# Mutating a nanobody against RelE

The target is the bacterial addiction module toxin RelE.

Target sequence: MTLWVVNITKTAAKELEKLPKEIREISAQLRIDLKSEGPIPKGWIVKMLKGEQNMYSVRLKREYRLIYQVQQPNIIIIRIAHRKDVYRNVY

Starting nanobody, numbered sequentially along the chain: EVQLVESGGGLVQPGGSLRLSCAASGVDFSSSPVGWFRQAPGKGREFVATHSSPSLSYRTNYADSVKGRFTISRDNAGNSVYLQMNSLRAEDTAVYYCLFVTAGDYGSGGIPDYWGQGTQVTVSS

Predicted structure:
């Protein structure tokens, strides 16, 4: 059970800093779970995004989503935003 | 400056117990998840246990190999996290590291993960 390498883009880091404290805390737990379990961690609602290979969306409470791209052993978080905005500019 | 210091490792016989401590300074980790990981010789670092943040009701999670034997706990007033290890086995022999993950400033360096220096646990007859 080797660790995955979890990184974040500058864009996603800026988005994360603007989010409510609760969402930032939940995202920190996701990053630990991604490190230890890989791209489909247990206890998270994960969806593979159509049209883009190796891209996933995770539900952070009702209103927020986190998007990451998988290139084993790397997981790269590219977006963290409100669900209404998060899929814009993914492509 | 954030510092994490593990202690409590040592040599113990199979079936024995140890209690590891991770003391944090330069950061209040009461709002962040913390975890224990371990690395056996010649192997990659692997997950052992996590103690979540308040937003997740301080939920704990364990690797299957340690469930029922290990217990993670935290002391927010003392800025510390612990790992109680019971019924130790030879396969538990590893360097144990604590991990703190912050939702803090990510500047140009990405997500800051803070690891301790590690404490050796050796389970041998």
């Amino acid at each position: 059970m080797t660790l995955w390498v979890v990184n974040i883009t500058k864009t996603a880091a800026k988005e994360l800093e603007k989010l409510p404290k609760e969402i930032r805390e939940i995202s920190a737990q996701l990053r630990i779970d991604l490190k230890s379990e890989g791209p489909i961690p247990k206890g998270w609602i994960v969806k593979m995004l159509k049209g883009e290979q190796n891209m996933y969306s995770v539900r952070l409470k009702r209103e927020y989503r986190l998007i990451y791209q998988v290139q084993q052993p790397n997981i790269i978080i590219i977006r963290i935003a409100h669900r209404k905005d998060v899929y814009r500019n993914v492509y | 400056e954030v510092q994490l210091v593990e202690s409590g490792g040592g040599l113990v016989q199979p079936g024995g117990s140890l209690r590891l401590s991770c003391a944090a300074s330069g950061v209040d980790f009461s709002s962040s998840p913390v975890g224990w990981f371990r690395q056996a010789p010649g192997k990659g670092r692997e997950f052992v246990a996590t103690h979540s943040s308040p937003s997740l009701s301080y939920r704990t999670n364990y690797a299957d190999s340690v469930k029922g034997r290990f217990t993670i706990s935290r002391d927010n007033a003392g800025n510390s996290v612990y790992l109680q290890m019971n019924s130790l086995r030879a396969e538990d022999t590893a360097v144990y590291y604590c991990l703190f993950v912050t939702a803090g400033d990510y500047g140009s360096g990405g997500i800051p993960d803070y690891w301790g220096q590690g404490t050796q646990v050796t389970v041998s007859s």

All structures and effects on binding here are a prediction model's informed guesses, not measurements.

## CDR2 and CDR3 along the target's helices

The starting nanobody serves as the current lead. The first mutant changes threonine 50 to methionine in CDR2 and glycine 107 to asparagine in CDR3. Thr50 grazes the target's Gln29 and Ile32, and Gly107 grazes its Glu17. The bottom line on this pair is poorer predicted binding, so both are dropped. Met50 rests against Gln29 and Ile32, Asn107 finds no stable partner, and the binder's Ser31 loses a hydrogen bond to the target's Lys21. Closer contact at position 50 may amount to crowding, though either mutation could be responsible.

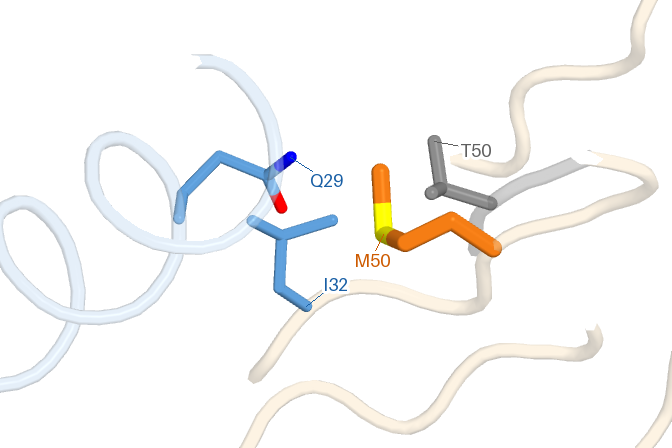
Threonine 50 to methionine beside Gln29 and Ile32, with the old side chain in gray, the new one in orange and the target's residues in blue. In every panel, a dashed line is a polar contact in that particular model; the description keeps to bonds found in a majority of the models.

Next come threonine 102 to valine and isoleucine 111 to valine, both in CDR3. Thr102 makes a backbone hydrogen bond to the target's Arg31, while Ile111 lies against its Ile8 and Arg31. If these mutations were made, binding would be expected to stay about the same, and neither is kept. Val102 retains the bond, which plausibly needs no particular side chain. The shorter Val111 loses its contacts, and the Ser31 bond disappears again, so both seem dispensable.

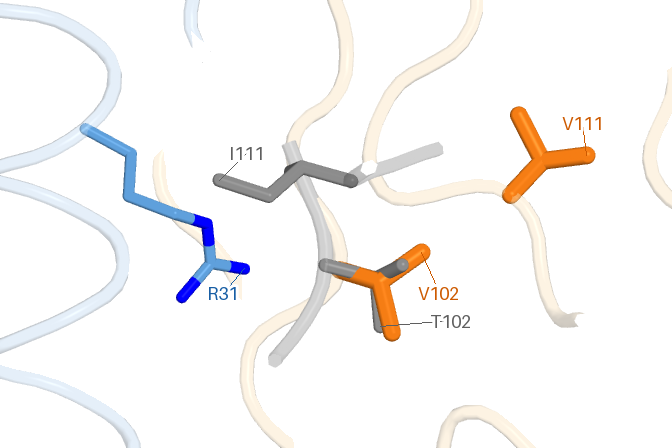
Isoleucine 111 to valine and threonine 102 to valine near the target's Arg31, with the old binder overlaid on the new pose.

Another CDR3 mutant takes glycine 104 to serine and glycine 110 to isoleucine. The glycines only brush the target, at Glu17 and Ile8 respectively. Following these mutations, the target is predicted to be bound about as well as by the current lead, which stays. Ser104 gains a hydrogen bond to Glu17, and Ile110 skims the target's Asn7 and Ile8. An exposed hydrogen bond may earn little because it replaces bonds to water.

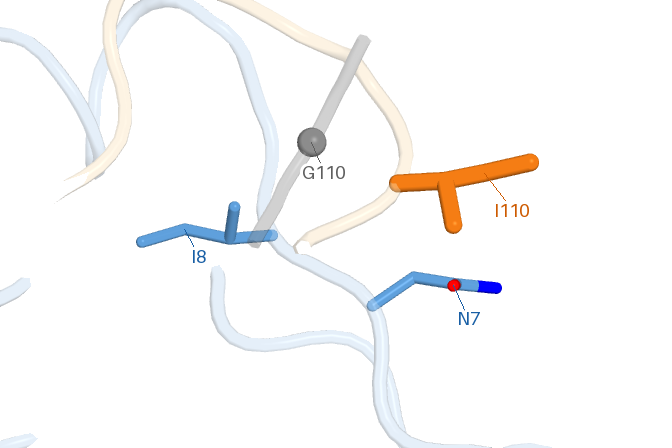
Glycine 110 to isoleucine beside the target's Asn7 and Ile8.

Serine 55 to arginine is tested alone. This CDR2 serine sits against the target's Glu22 and Glu25, hydrogen bonding to the latter. According to the prediction, the mutant binds much like the current lead, and it is set aside. Arg55 forms salt bridges with both glutamates, and the binder's Asn61 gains a hydrogen bond to the target's Glu37. The charge suits this acidic patch, but contacts lost by the binder's Ser31, Ser53 and Ile111 may offset the gain.

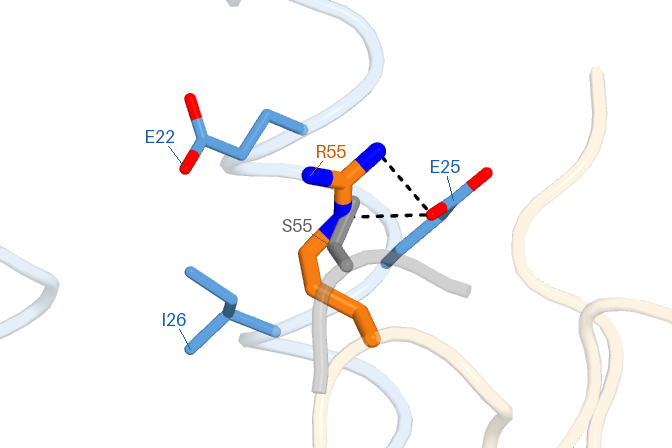
Serine 55 to arginine with the target's Glu22, Glu25 and Ile26.

In CDR3, aspartate 105 to serine is paired with aspartate 113 to glutamate. Asp105 has no lasting contact, whereas Asp113 forms a salt bridge with the target's Lys35. The pair is expected to leave affinity roughly intact and is not carried forward. Glu113 preserves the bridge, suggesting that either acid can serve. Ser105 hydrogen bonds to the target's Glu17, while the binder's Ser31 and Ile111 lose contacts.

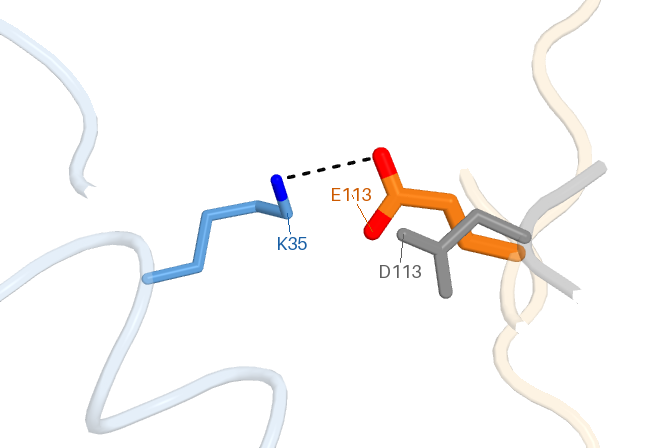
Aspartate 113 to glutamate opposite the target's Lys35.

## Around the target's Gln29, Ile32 and Lys35

Serine 52 to asparagine in CDR2 comes with aspartate 113 to glycine. Ser52 lightly touches the target's Gln29, and Asp113 pairs with its Lys35. The predicted interaction suffers badly, and the mutant is discarded. No reliable pose emerges, so there are no new contacts to read. Glycine cannot make the salt bridge that glutamate preserved, which is a plausible cause, but the larger Asn52 may also contribute.

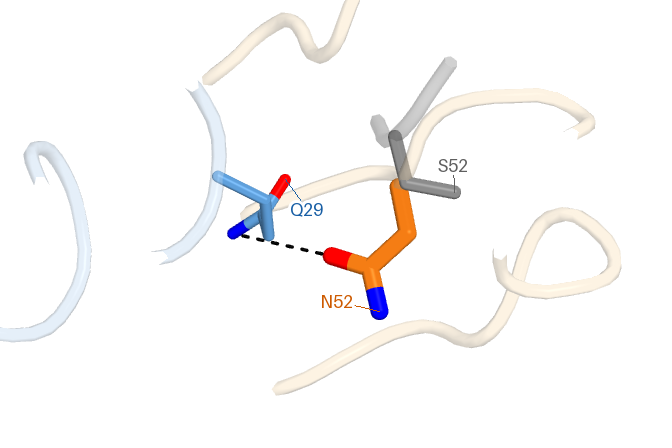
Serine 52 to asparagine near the target's Gln29.

Threonine 50 to leucine, on its own, revisits the residue that grazes the target's Gln29 and Ile32. The verdict is poorer predicted binding, so threonine stays. Leu50 leans on Ile32, but its CDR2 neighbors rearrange: Ser53 gives up the target's Glu25 to the binder's Ser31 and Pro54, and Leu56 leaves the target's Ile26. Together with the methionine result, this suggests that a larger hydrophobic side chain here disturbs how the loop sits.

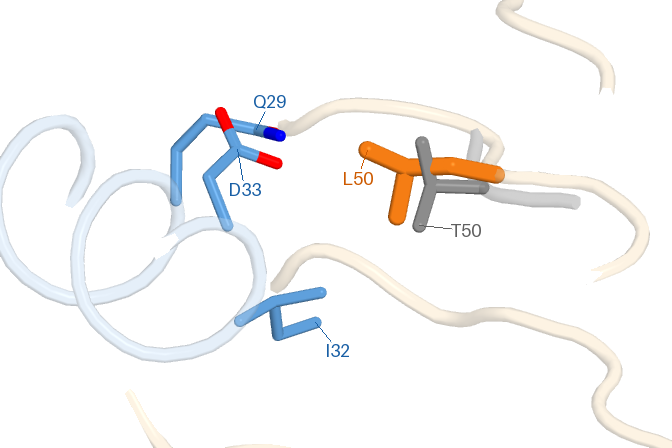
Threonine 50 to leucine with the target's Gln29, Ile32 and Asp33.

Glycine 110 to methionine puts a long, flexible side chain where the binder only brushes the target's Ile8. With this mutation, modelled binding would be essentially untouched, and the current lead stands. Met110 makes no persistent contact. Like isoleucine before it, it seems to find little to hold in this pose.

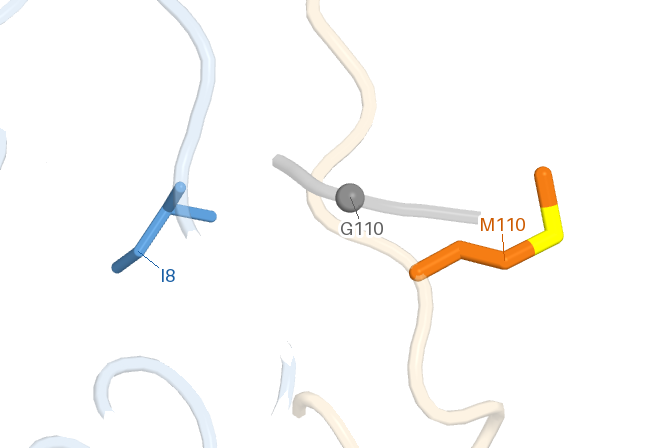
Glycine 110 to methionine near the target's Ile8.

A CDR2 mutant combines threonine 50 to tryptophan with serine 55 to asparagine. Thr50 sits at the edge of the target's Gln29 and Ile32, and Ser55 lies against Glu22 and hydrogen bonds to Glu25. After these mutations, the target is predicted to be bound worse than by the current lead, so both are dropped. The placement of the binder becomes uncertain. Tryptophan's bulk fits the idea of limited room at position 50, although Asn55 cannot be cleared of blame.

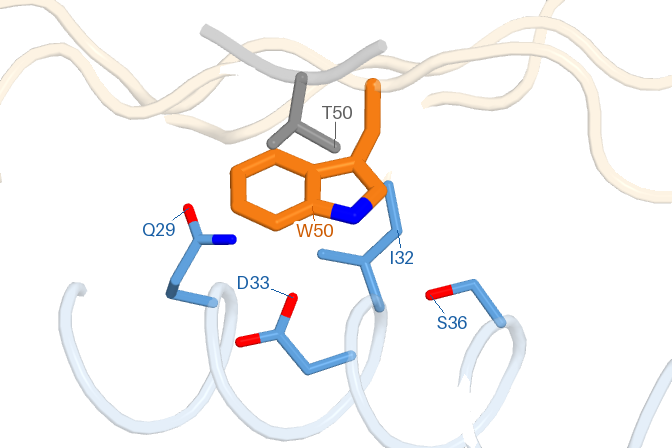
Threonine 50 to tryptophan with the target's Gln29, Ile32, Asp33 and Ser36.

Proline 54 to aspartate in CDR2 is joined by leucine 99 to aspartate in CDR3. Pro54 just reaches the target's Glu25, and Leu99 lies against its Lys35. The prediction has this mutant binding worse than the current lead, and it is discarded. Again there is no trustworthy pose. Asp54 may repel Glu25, while Asp99 may put a charge where leucine covered the lysine's hydrocarbon stem; the two effects cannot be separated.

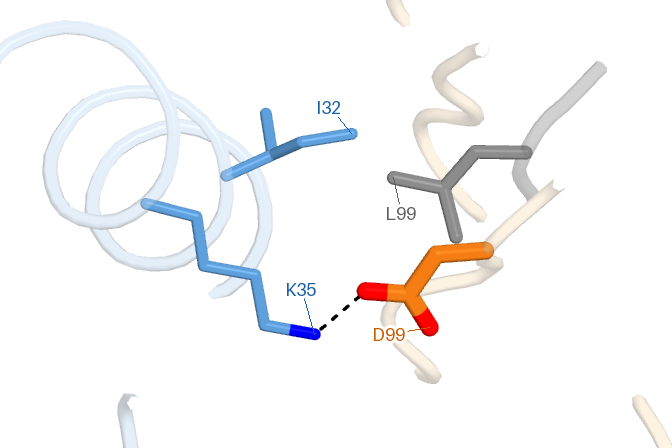
Leucine 99 to aspartate near the target's Ile32 and Lys35.

## The surfaces near the target's Glu17 and Glu25

Aspartate 105 to asparagine and serine 108 to leucine alter CDR3, where Asp105 has no regular partner and Ser108 grazes the target's Lys10. The mutations are expected to leave affinity about where it is, and neither is retained. Asn105 only skims the target's Glu17, and Leu108 makes no lasting contact. Both probably remain largely in solvent.

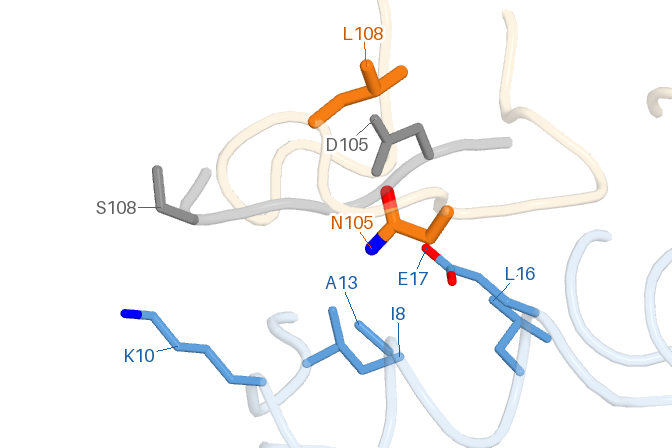
Aspartate 105 to asparagine and serine 108 to leucine near the target's Ile8, Lys10, Ala13, Leu16 and Glu17.

Serine 55 to arginine returns, now with proline 112 to tyrosine in CDR3. Ser55 touches the target's Glu22 and Glu25, while Pro112 has no stable contact. The predicted interaction benefits, and this mutant becomes the current lead. The pose shifts: Tyr112 settles on the target's Ile8, Ala13 and Leu16 and hydrogen bonds to its Glu17. Arg55 forms a salt bridge with Glu25, though it also nears the target's positively charged Lys21, and the binder's Ser53 gains a backbone hydrogen bond to the target's Gln29. Since arginine alone made little difference, the gain probably depends on tyrosine covering the hydrophobic patch, perhaps with arginine's help.

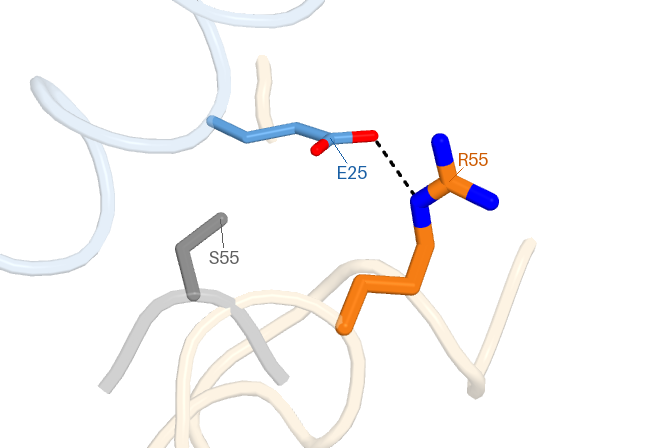
Serine 55 to arginine beside the target's Glu25, with the old binder overlaid on the new pose.

On this background, arginine 55 to isoleucine is combined with alanine 103 to asparagine in CDR3. Arg55 pairs with the target's Glu25, and Ala103 nestles against its Arg24 and Glu25. The bottom line is poorer predicted binding, so the current lead stays. Ile55 touches the target's Glu22 and Glu25 but cannot form a salt bridge, and Asn103 keeps alanine's partners. The binder's Tyr112 also leaves its hydrophobic patch, which may explain the decline, whichever mutation displaces it.

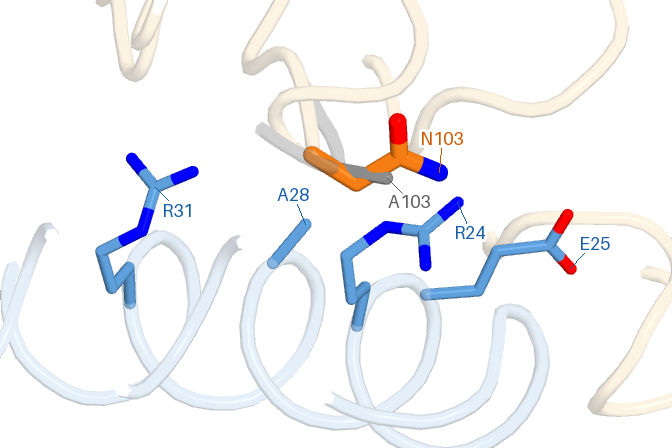
Alanine 103 to asparagine with the target's Arg24, Glu25, Ala28 and Arg31.

Next are valine 34 to alanine in CDR1 and glycine 110 to tyrosine. Val34 grazes the target's Ile32, and in the present pose Gly110 grazes its Glu17. If both were made, binding would be expected to improve, and the pair is adopted into the current lead. Ala34 remains at the margin, while Tyr110 lies along the target's helix at Lys10, Ala13 and Glu17. The ring's broad contact is the likelier cause, though it is not tested alone. Isoleucine and methionine were tried here before the pose shifted, so their indifferent results may reflect geometry as much as chemistry.

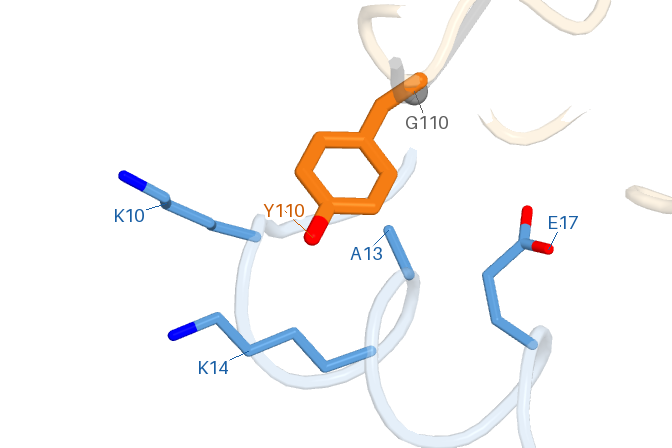
Glycine 110 to tyrosine with the target's Lys10, Ala13, Lys14 and Glu17.

Leucine 56 to phenylalanine changes a CDR2 residue that now rests against the target's Glu25. Following this mutation, the target is predicted to be bound better, and the mutant becomes the current lead. Phe56 contacts the target's Ile26, Gln29 and Trp44, and the binder's Arg55 gains a salt bridge to the target's Glu22. The larger ring appears to fill a mostly nonpolar site, outweighing a lost salt bridge between the binder's Asp105 and the target's Arg24.

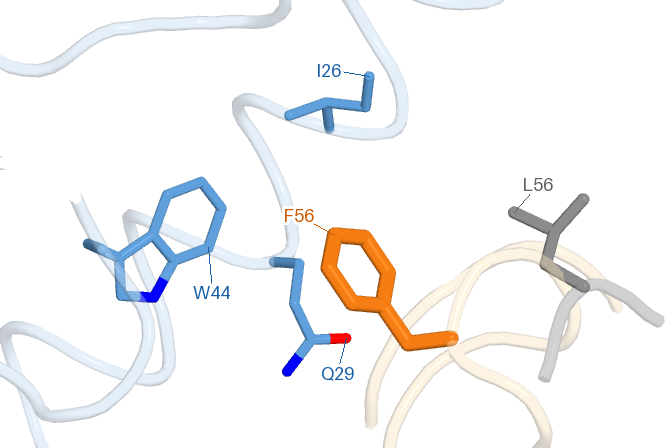
Leucine 56 to phenylalanine with the target's Ile26, Gln29 and Trp44, the old binder overlaid on the new pose.

Arginine 59 to phenylalanine in CDR2 accompanies tyrosine 112 to arginine. Arg59 has no regular partner, while Tyr112 covers the target's Ile8, Ala13 and Leu16 and hydrogen bonds to its Glu17. According to the prediction, this mutant binds far worse than the current lead, and it is discarded. Phe59 makes no lasting contact, and Arg112 only brushes the target's Arg31. The binder's Phe56 also loses the target's Trp44, and Arg55 loses its bridge to Glu22. Exchanging a well-seated ring for a charge is the likely cause, though Phe59 may share in it.

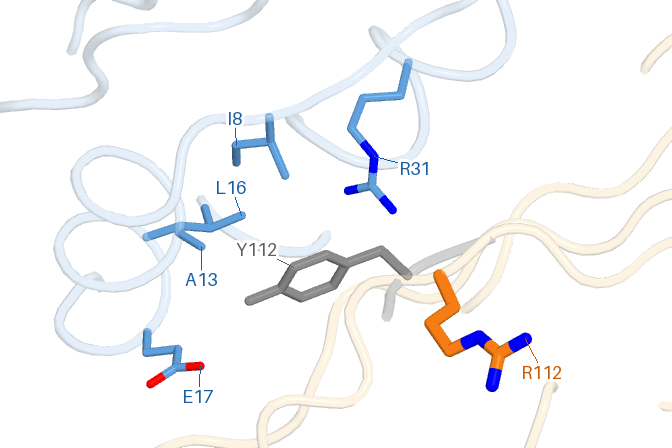
Tyrosine 112 to arginine with the target's Ile8, Ala13, Leu16, Glu17 and Arg31.

## The resulting nanobody

The best design carries valine 34 to alanine, serine 55 to arginine, leucine 56 to phenylalanine, glycine 110 to tyrosine and proline 112 to tyrosine. It is predicted to bind far better than the starting nanobody, with a confidently modelled interface.

Final sequence: EVQLVESGGGLVQPGGSLRLSCAASGVDFSSSPAGWFRQAPGKGREFVATHSSPRFSYRTNYADSVKGRFTISRDNAGNSVYLQMNSLRAEDTAVYYCLFVTAGDYGSGYIYDYWGQGTQVTVSS

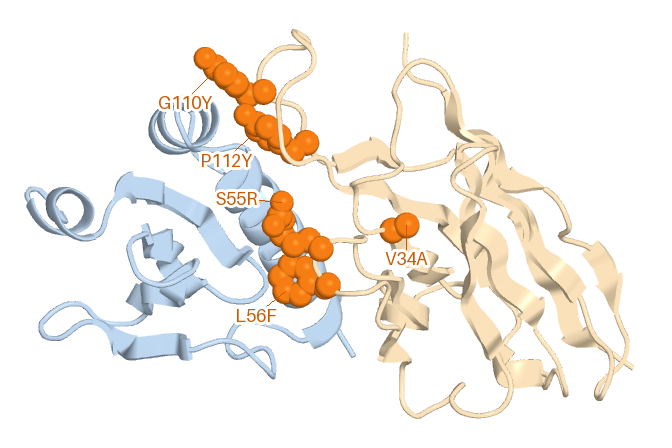
The whole final complex, with the target in pale blue, the binder in pale orange and side chains that differ from the start as orange spheres.

## What RelE wants from a binder

The predictions favor aromatic side chains at both ends of a contact that runs along the target's Glu22 to Glu37 helix. In CDR3, Tyr112 covers the target's Ile8, Ala13 and Leu16 while hydrogen bonding to Glu17, and Tyr110 extends that cover toward Lys10 and Lys14. In CDR2, Phe56 reaches the target's Ile26 and Trp44, the clearest predicted gain from a lone mutation.

Between them, the binder's nonpolar Pro33, Leu99 and Val101 cover the target's Ala28, Ile32 and their neighbors, and Thr102 adds a backbone hydrogen bond to Arg31. The models favor keeping an acid at binder position 113, opposite the target's Lys35. Arg55 complements the target's Glu22 and Glu25, although it brings no clear predicted gain alone.

The predictions argue against bulky replacements for the binder's Thr50. Less certainly, because these mutations came in pairs, they disfavor acids at positions 54 and 99, glycine at 113, arginine at 112, and Ile55 combined with Asn103. Adding a surface hydrogen bond, or a hydrophobic side chain with nothing to rest on, is expected to achieve little.